# Side-chain replacements in a minibinder against a Streptomyces CARDB domain-containing protein

A tryptophan on a β-strand is the landmark of the site examined here, on a CARDB domain-containing protein from Streptomyces. The binder is a helical miniprotein of 92 residues. All structures and binding effects described below are predicted by computation, and none has been measured.

Target sequence, which may be one domain of the protein: MSQPGTATGTAGAADERWCEKVTVEFRNTGGAPARSGTVTFATHIIGGLGVDWGTVESTGPLPAPIDAGAARTGTYTVCVDAWRVPLGMHVETREVTAVSE

Starting binder: ENPSEKLKKKLLRAFAKASKRLGRLAASFVVRFNAAQESGGKKPPKWAKREGKSLLKRFKKFRKSDEAKKMSPKARALLEEMILALESIVNQ

Predicted complex (target, then binder):
């Protein structure tokens, strides 16, 4: 079900305030190849004063295969529904987790 | 640690002295709005627009009050952030 590994990411600007470009490195620290999987993003809606209004989860594909001990990079445009992000707010994807098969 | 619970607590604290009722209404709205994740469409749930419009009117009226003028800078900033959020929800 779950595989040992790490996912670390950085965020970049996207065209819409309700979207964010996220680049994630997935490292397989296990002994077997990760042949498929799902990445989950926890995207926070942040107000103009830094207040965390809430979190929306979304998913994307793991950039498989990832050999044991290897790492792969995935680039994602992570969006939430526009109505969730009022003018003057922005999104920040603060947690990225992955499960592989 | 639910972010909407954190925001609920901030709203209750910010409005505790100035308008306890408004703080409770805002906190309830935020928790319900965040929980309404199901449809995910291009528009907010219709209850949110209806209730948001009512709450927005209350916030705008309160903003003009003497009580609002006495709020701390941090609390007034949260008041303004609530108005902006509600306007966005109502006008979508």

In the starting model, the strand tryptophan, target Trp53, meets binder Leu7, Val30, Met82 and Ala85. A second target tryptophan, the helical Trp83, meets binder Phe33, Gln92 and the loop after helix 2. Each variant is built on and compared with the incumbent, the best design up to that point.

## Around the target's tryptophans

A85T replaces an alanine in binder helix 5 that rests against target Trp53 and Pro86. The predicted verdict is a loss, and alanine stays. The variant cannot be placed reliably on the target, so its contacts are unknown. Threonine's hydroxyl may suit these nonpolar neighbours poorly, and its β-branch is generally unfavourable in a helix.

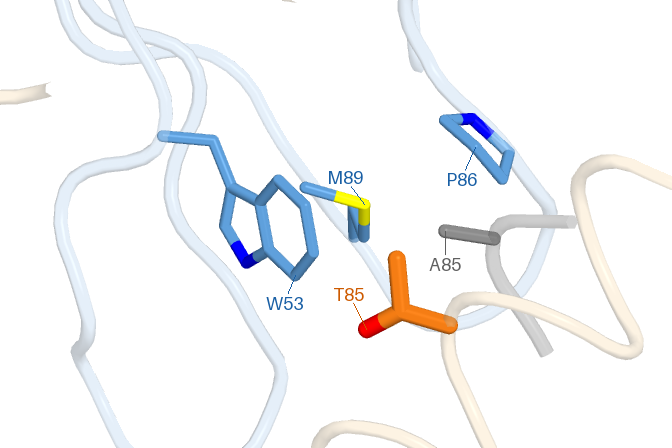
A85T beside target Trp53, Pro86 and Met89, with the old side chain in gray, the new one in orange and target residues in blue. The close-ups each come from a single predicted structure, whose polar contacts are dashed; the text goes by what most predictions agree on, which may be fewer bonds.

N34E changes a helix 2 asparagine that only grazes target Trp53, Gly54 and Arg84. Against the incumbent, the variant ties on predicted affinity and is not kept. The glutamate lies against target Gly54 but forms no salt bridge with Arg84, which may be why the added charge brings nothing.

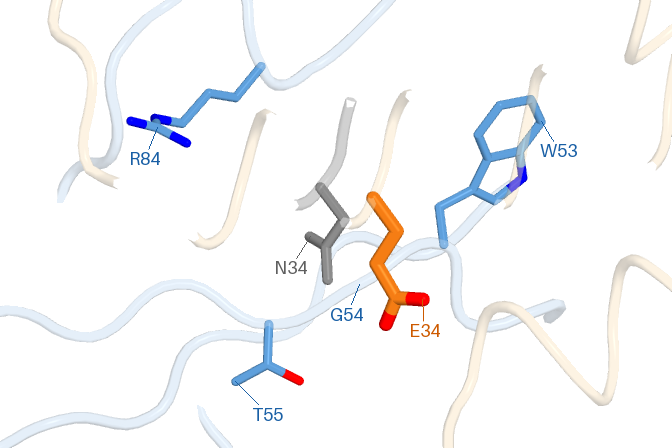
N34E with target Trp53, Gly54, Thr55 and Arg84.

K43R exchanges a binder loop lysine at the fringe of target Trp83. As far as modelled binding goes, the replacement is neutral, and lysine stays. Arginine is just as peripheral, and the backbone hydrogen bond from binder Gly41 to target Trp83 disappears at no evident net cost.

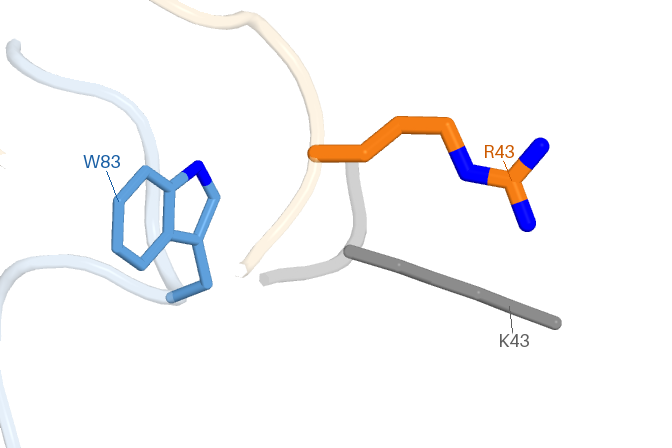
K43R near target Trp83.

S88N alters a helix 5 serine that lies against target Pro86. Engineered into the incumbent, it is predicted to tighten binding greatly, and it is carried forward. The asparagine keeps the proline contact and adds a hydrogen bond to the backbone of target Trp83, a plausible anchor for this end of the helix.

The gain may also reflect a wider adjustment. Binder Leu78 now meets target Val51 and Trp53, and binder Glu81 reaches target Met89. Meanwhile, binder Pro3 eases away from target Asp52, and binder Gly41 and Pro45 lose their hold on target Trp83.

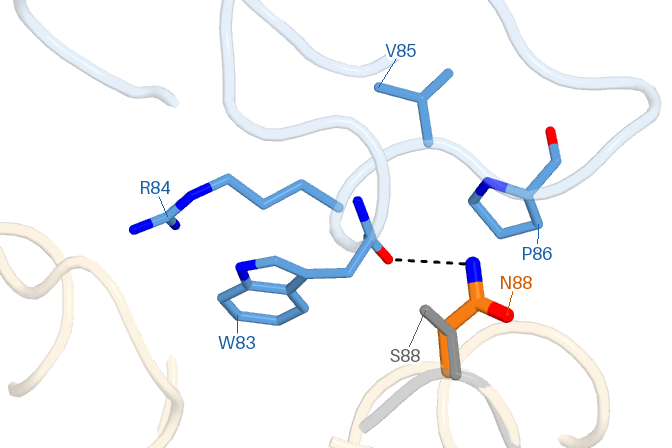
S88N with target Trp83, Arg84, Val85 and Pro86, the old binder laid onto the new pose.

Q92M replaces the binder's C-terminal glutamine, which rests on target Trp83. The computed change in binding is a large decrease, so glutamine is retained. No dependable model of the complex emerges, leaving no contacts from which to explain the loss.

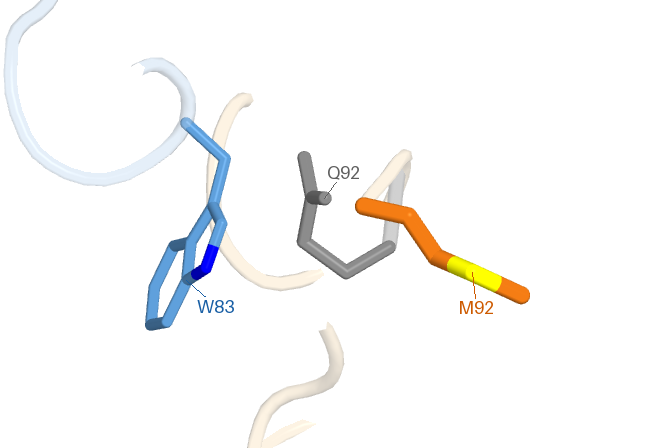
Q92M near target Trp83, the variant laid onto the earlier design's pose.

## Along the target's strands

E38R reverses the charge of a helix 2 glutamate that has no consistent contact with the target. With E38R in place, the binder is predicted to outbind the incumbent, and S88N/E38R takes over. The arginine lies along target Thr55 and Glu57, forming both a salt bridge and a backbone-to-backbone hydrogen bond with the latter. Binder Phe33 also gains contact with target Arg84. Charge complementarity is the likely reason, since an acidic strand residue that could repel glutamate attracts arginine.

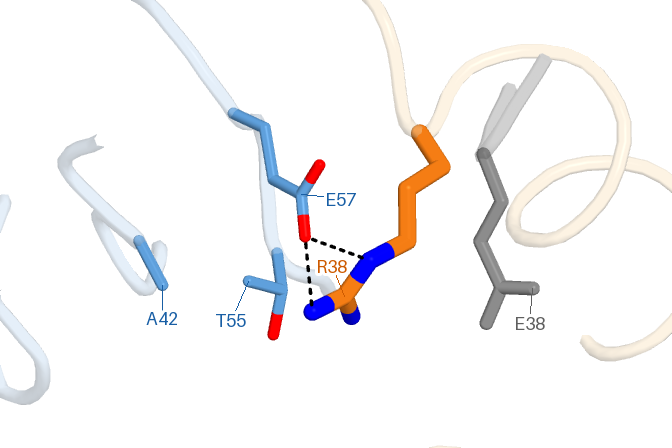
E38R with target Ala42, Thr55 and Glu57.

P3L changes a proline at the start of helix 1 that skims target His44, Asp52 and Thr55. The predicted verdict is a heavy loss, and proline stays. Leucine makes closer contact with target His44 and Asp52, so more contact is not necessarily better. It may shield these polar groups from water without offering them a partner, or the helix may depend on proline's rigid start.

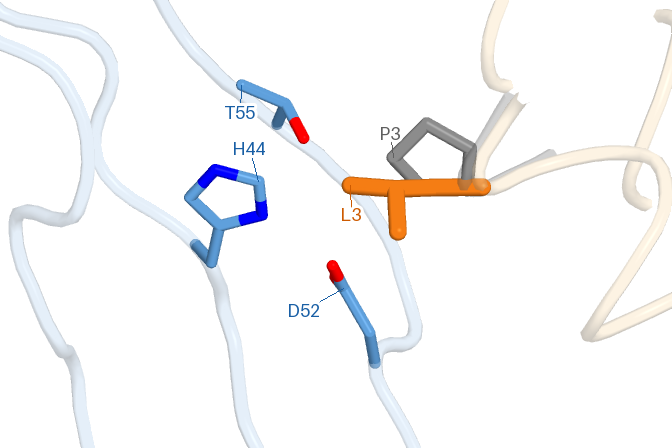
P3L with target His44, Asp52 and Thr55.

## The target segment from Asp81 to Met89

A85S returns to the helix 5 alanine, which in this incumbent only brushes target Pro86. Against the incumbent, the variant loses heavily on predicted affinity and is dropped. Serine makes only glancing contact with target Pro86 and Met89, and the binder shifts. Its Ser4 gains a hydrogen bond to the backbone of target Asp52, its Leu7 moves from target Trp53 to Val51, and its Phe33 leaves target Trp83. As with threonine, a hydroxyl seems ill suited to this nonpolar patch.

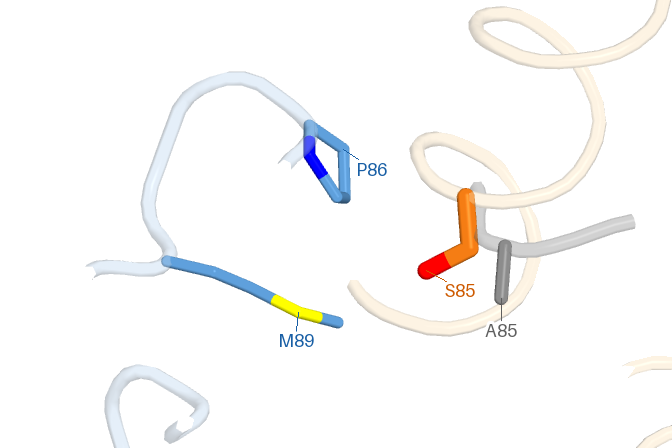
A85S with target Pro86 and Met89.

L84F enlarges the adjacent binder leucine, which sits against target Pro86. As far as modelled binding goes, it is strongly detrimental, and leucine stays. The phenylalanine hardly reaches the proline, and binder Gln37 takes over from binder Phe33 at target Arg84. The rigid, flat ring probably cannot reproduce leucine's fit.

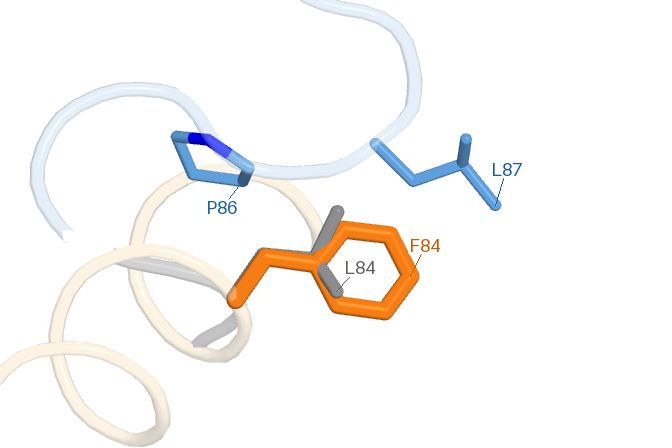
L84F with target Pro86 and Leu87.

G41M adds a side chain to a binder loop glycine in marginal contact with target Asp81 and Trp83. Built into the incumbent, it is expected to loosen binding greatly and is discarded. Methionine reaches target Trp83, and new hydrogen bonds link binder residues 37 to 39 with target Arg84 and Glu57. However, binder Arg38 loses its backbone pairing with target Glu57, and binder Phe33 leaves target Arg84. This rearrangement may cost more than the new contacts return.

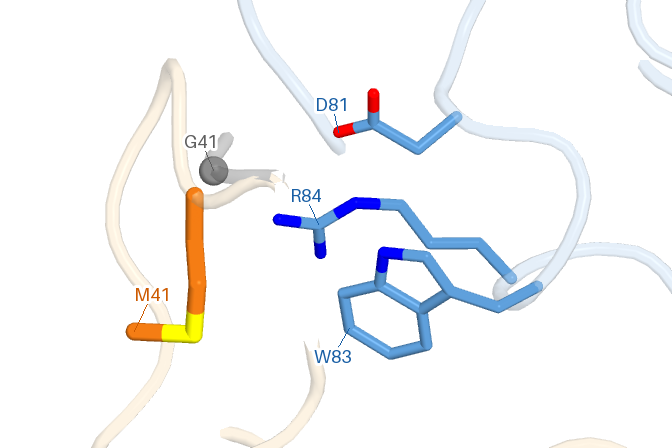
G41M with target Asp81, Trp83 and Arg84.

F33L trims the helix 2 phenylalanine that contacts target Trp83 and Arg84. The computed change in binding is negligible, and the incumbent stands. Leucine keeps only the tryptophan contact. Binder Lys42 loses its backbone hydrogen bond to target Trp83, while binder Asn88 gains a bond to the backbone of target Ala82. A nonpolar side chain appears sufficient here, even without a ring.

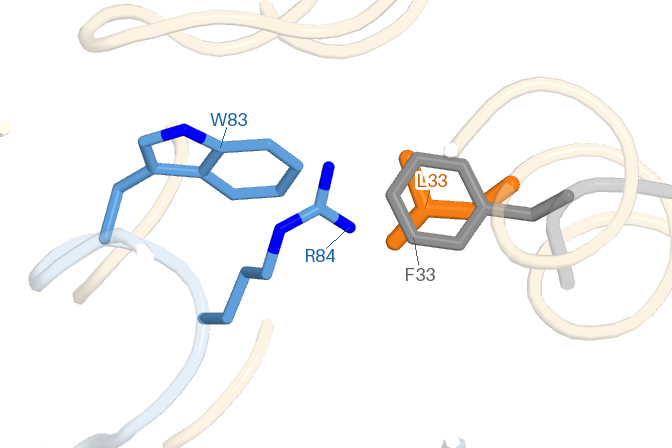
F33L with target Trp83 and Arg84.

A85L puts a larger aliphatic side chain in place of the binder alanine that lightly touches target Pro86. With A85L in place, the binder is predicted to outbind the incumbent, and S88N/E38R/A85L is carried forward. Leucine spans target Trp53, Pro86 and Met89, probably filling a hydrophobic space that alanine leaves open and that serine and threonine suit poorly. Elsewhere, binder Leu11 joins target Trp53, binder Gln37 and the Gly41 backbone form hydrogen bonds with target Arg84, and binder Asn88 leaves target Pro86.

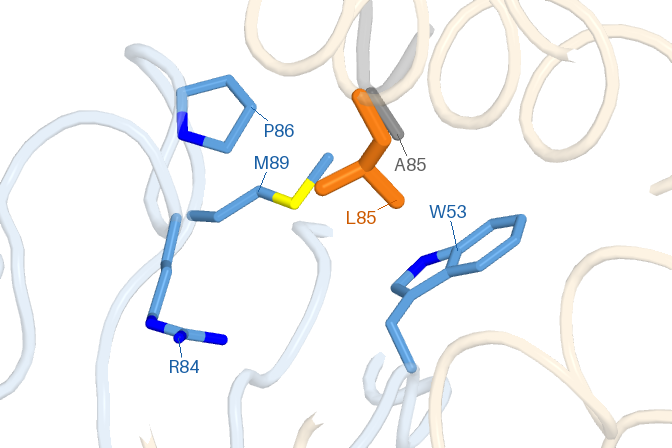
A85L with target Trp53, Arg84, Pro86 and Met89.

N88S restores serine where the binder's asparagine leans on target Trp83 and bonds to its backbone. Against the incumbent, the variant ties on predicted affinity, so asparagine stays. Serine now makes the backbone hydrogen bond that it lacks in the starting design. This suggests that the bond matters more than the residue supplying it, and that the intervening replacements bring the shorter side chain within reach.

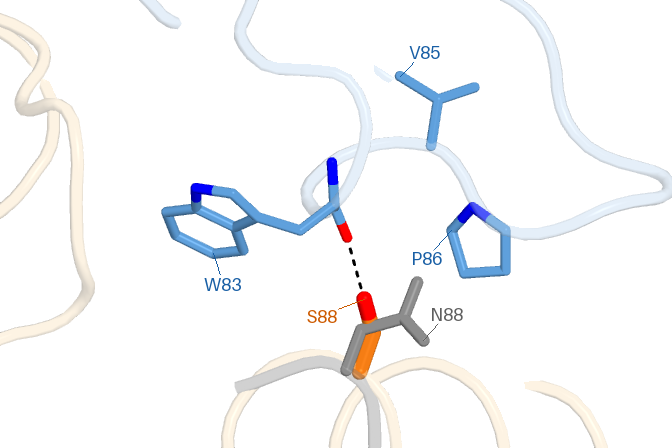
N88S with target Trp83, Val85 and Pro86.

## Target Trp53 and the preceding loop

L78F changes a helix 5 leucine nestled against target Val51 and Trp53. As far as modelled binding goes, it is detrimental and is not kept. Phenylalanine retains both partners, but helix 1 rearranges: binder Leu7 and Leu11 leave target Trp53, binder Lys10 leaves target Val51, and binder Glu5 approaches the like-charged target Asp52. The larger ring may crowd helix 1 out of its place.

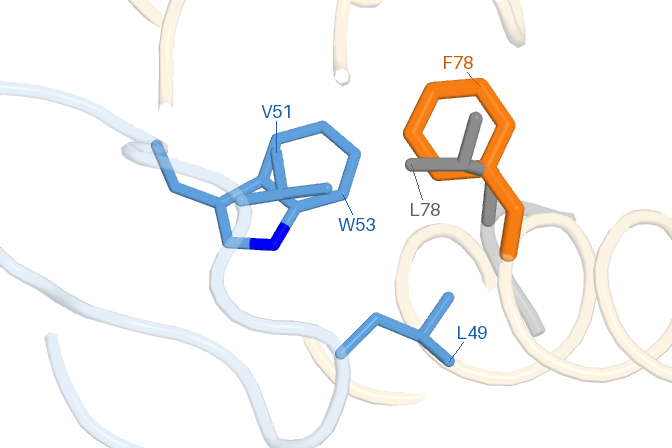
L78F with target Leu49, Val51 and Trp53.

V30I lengthens a helix 2 valine now at the edge of target Trp53. Introduced into the incumbent, it is predicted to preserve binding, and valine is retained. Isoleucine makes firmer contact with the tryptophan, but this may add little to a ring already well covered by other binder residues.

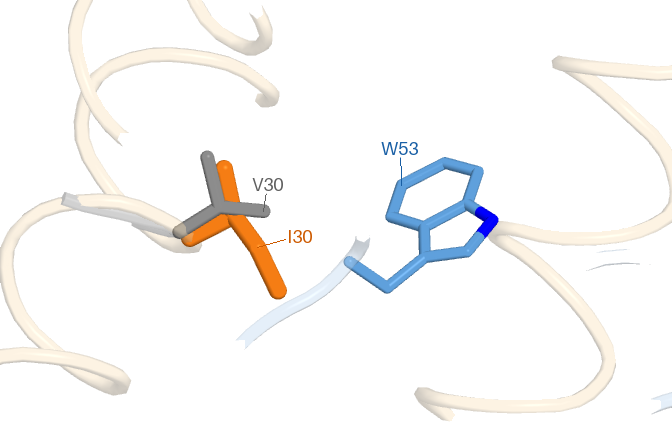
V30I beside target Trp53.

M82W replaces a helix 5 methionine that lies against target Trp53. The computed change in binding is a large decrease, and methionine stays. The new indole scarcely meets its counterpart on the target. Binder Leu7, Lys10 and Leu11 again lose their contacts, while binder Ser4 and Lys8 move onto target Val51 and Trp53, respectively. A space that accepts flexible methionine probably cannot hold a bulky, rigid ring.

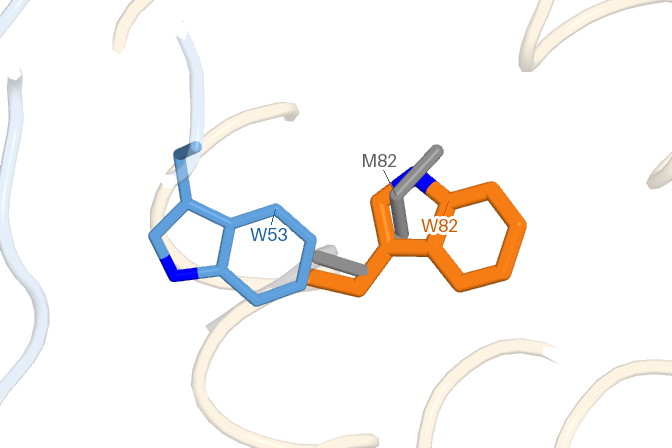
M82W beside target Trp53.

K74S shortens a helix 5 lysine in faint contact with target Leu49. With K74S in place, the binder is predicted to underperform the incumbent, so lysine stays. Serine's contact is equally faint, and the local picture does not explain the loss. The effect may be indirect: binder Leu7, Lys10 and Leu11 lose their partners, while binder Ser4 forms hydrogen bonds with target Arg94 and the backbone of target Gly50.

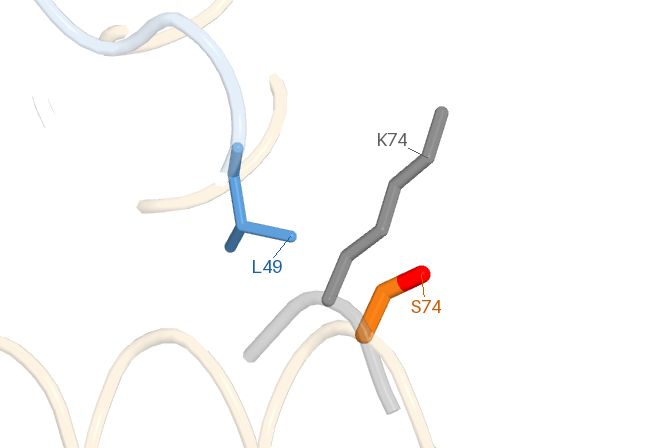
K74S near target Leu49.

## Binder loops beside target Trp83 and Arg84

G41L revisits the loop glycine, whose backbone now forms a hydrogen bond with target Arg84. The predicted verdict is neutral, and glycine stays. Leucine preserves that bond, and binder Gln37 gains contact with target Val56. Unlike G41M, this variant leaves binder Arg38 paired with the backbone of target Glu57, which may explain the tolerance. The two are built on different incumbents, however, so the contrast cannot be assigned to the side chains alone.

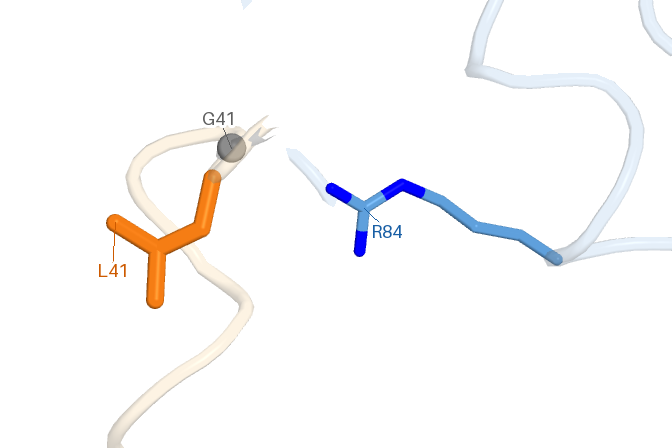
G41L near target Arg84.

Q92V places a short, branched residue at the binder's terminus, where glutamine contacts target Trp83. Against the incumbent, the variant ties on predicted affinity and is not adopted. Valine maintains the tryptophan contact. The amide thus seems dispensable in this background, and lost polarity alone is an unlikely explanation for the Q92M result.

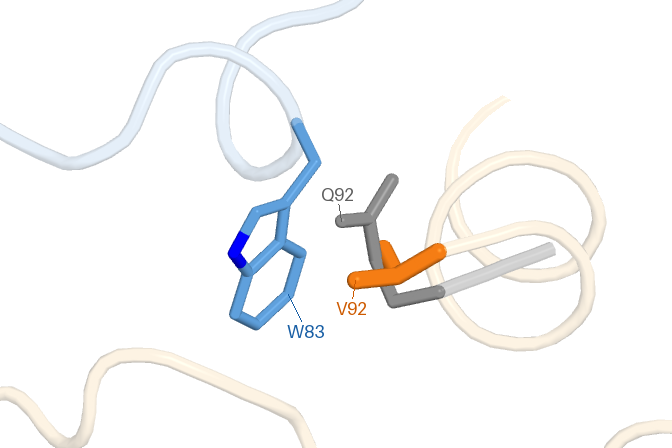
Q92V near target Trp83.

## The interface as a whole

The best design is S88N/E38R/A85L, which is predicted to bind far better than the starting binder and has a confidently modelled interface.

Final binder: ENPSEKLKKKLLRAFAKASKRLGRLAASFVVRFNAAQRSGGKKPPKWAKREGKSLLKRFKKFRKSDEAKKMSPKARALLEEMILLLENIVNQ

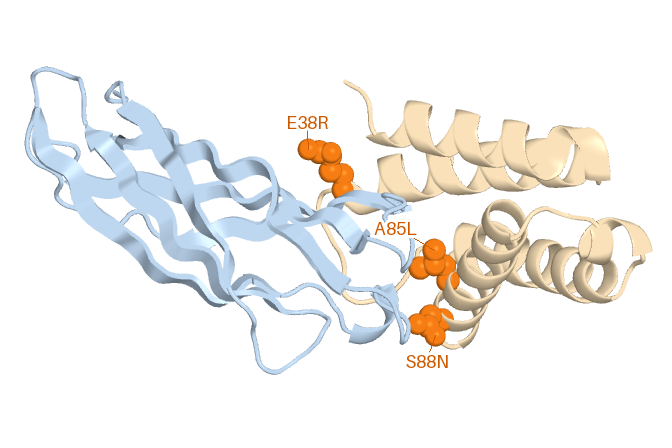
The final complex, with the target in pale blue, the binder in pale orange and side chains that differ from the start as orange spheres.

The predictions favor an aliphatic enclosure for target Trp53, supplied by binder Leu7, Leu11, Leu78, Met82 and Leu85. Leucine is the best residue tried at binder position 85, where it also reaches target Pro86 and Met89, and binder Leu84 adds cover for the proline. Binder Asn34 and Glu81 border this region with hydrogen bonds.

Around target Trp83, the models favor a side chain at binder position 88 that can bond to the target backbone. Asparagine does so before and after the other replacements, and serine only after them. Binder position 33 accepts phenylalanine or leucine, and position 92 glutamine or valine. The favored charges complement the target's acids, with binder Arg38 at target Glu57 and, though untested by replacement, binder Lys42 at target Asp81.

Within the binder, the predictions argue against hydroxyl side chains at position 85, aromatic rings at 78, 82 and 84, and methionine at 41 or 92 in the backgrounds tried. They also favor keeping Pro3 and Lys74 despite their slight contacts. Several variants with weaker predicted binding pull helix 1 residues off target Trp53, so a new contact is best judged together with the contacts it displaces.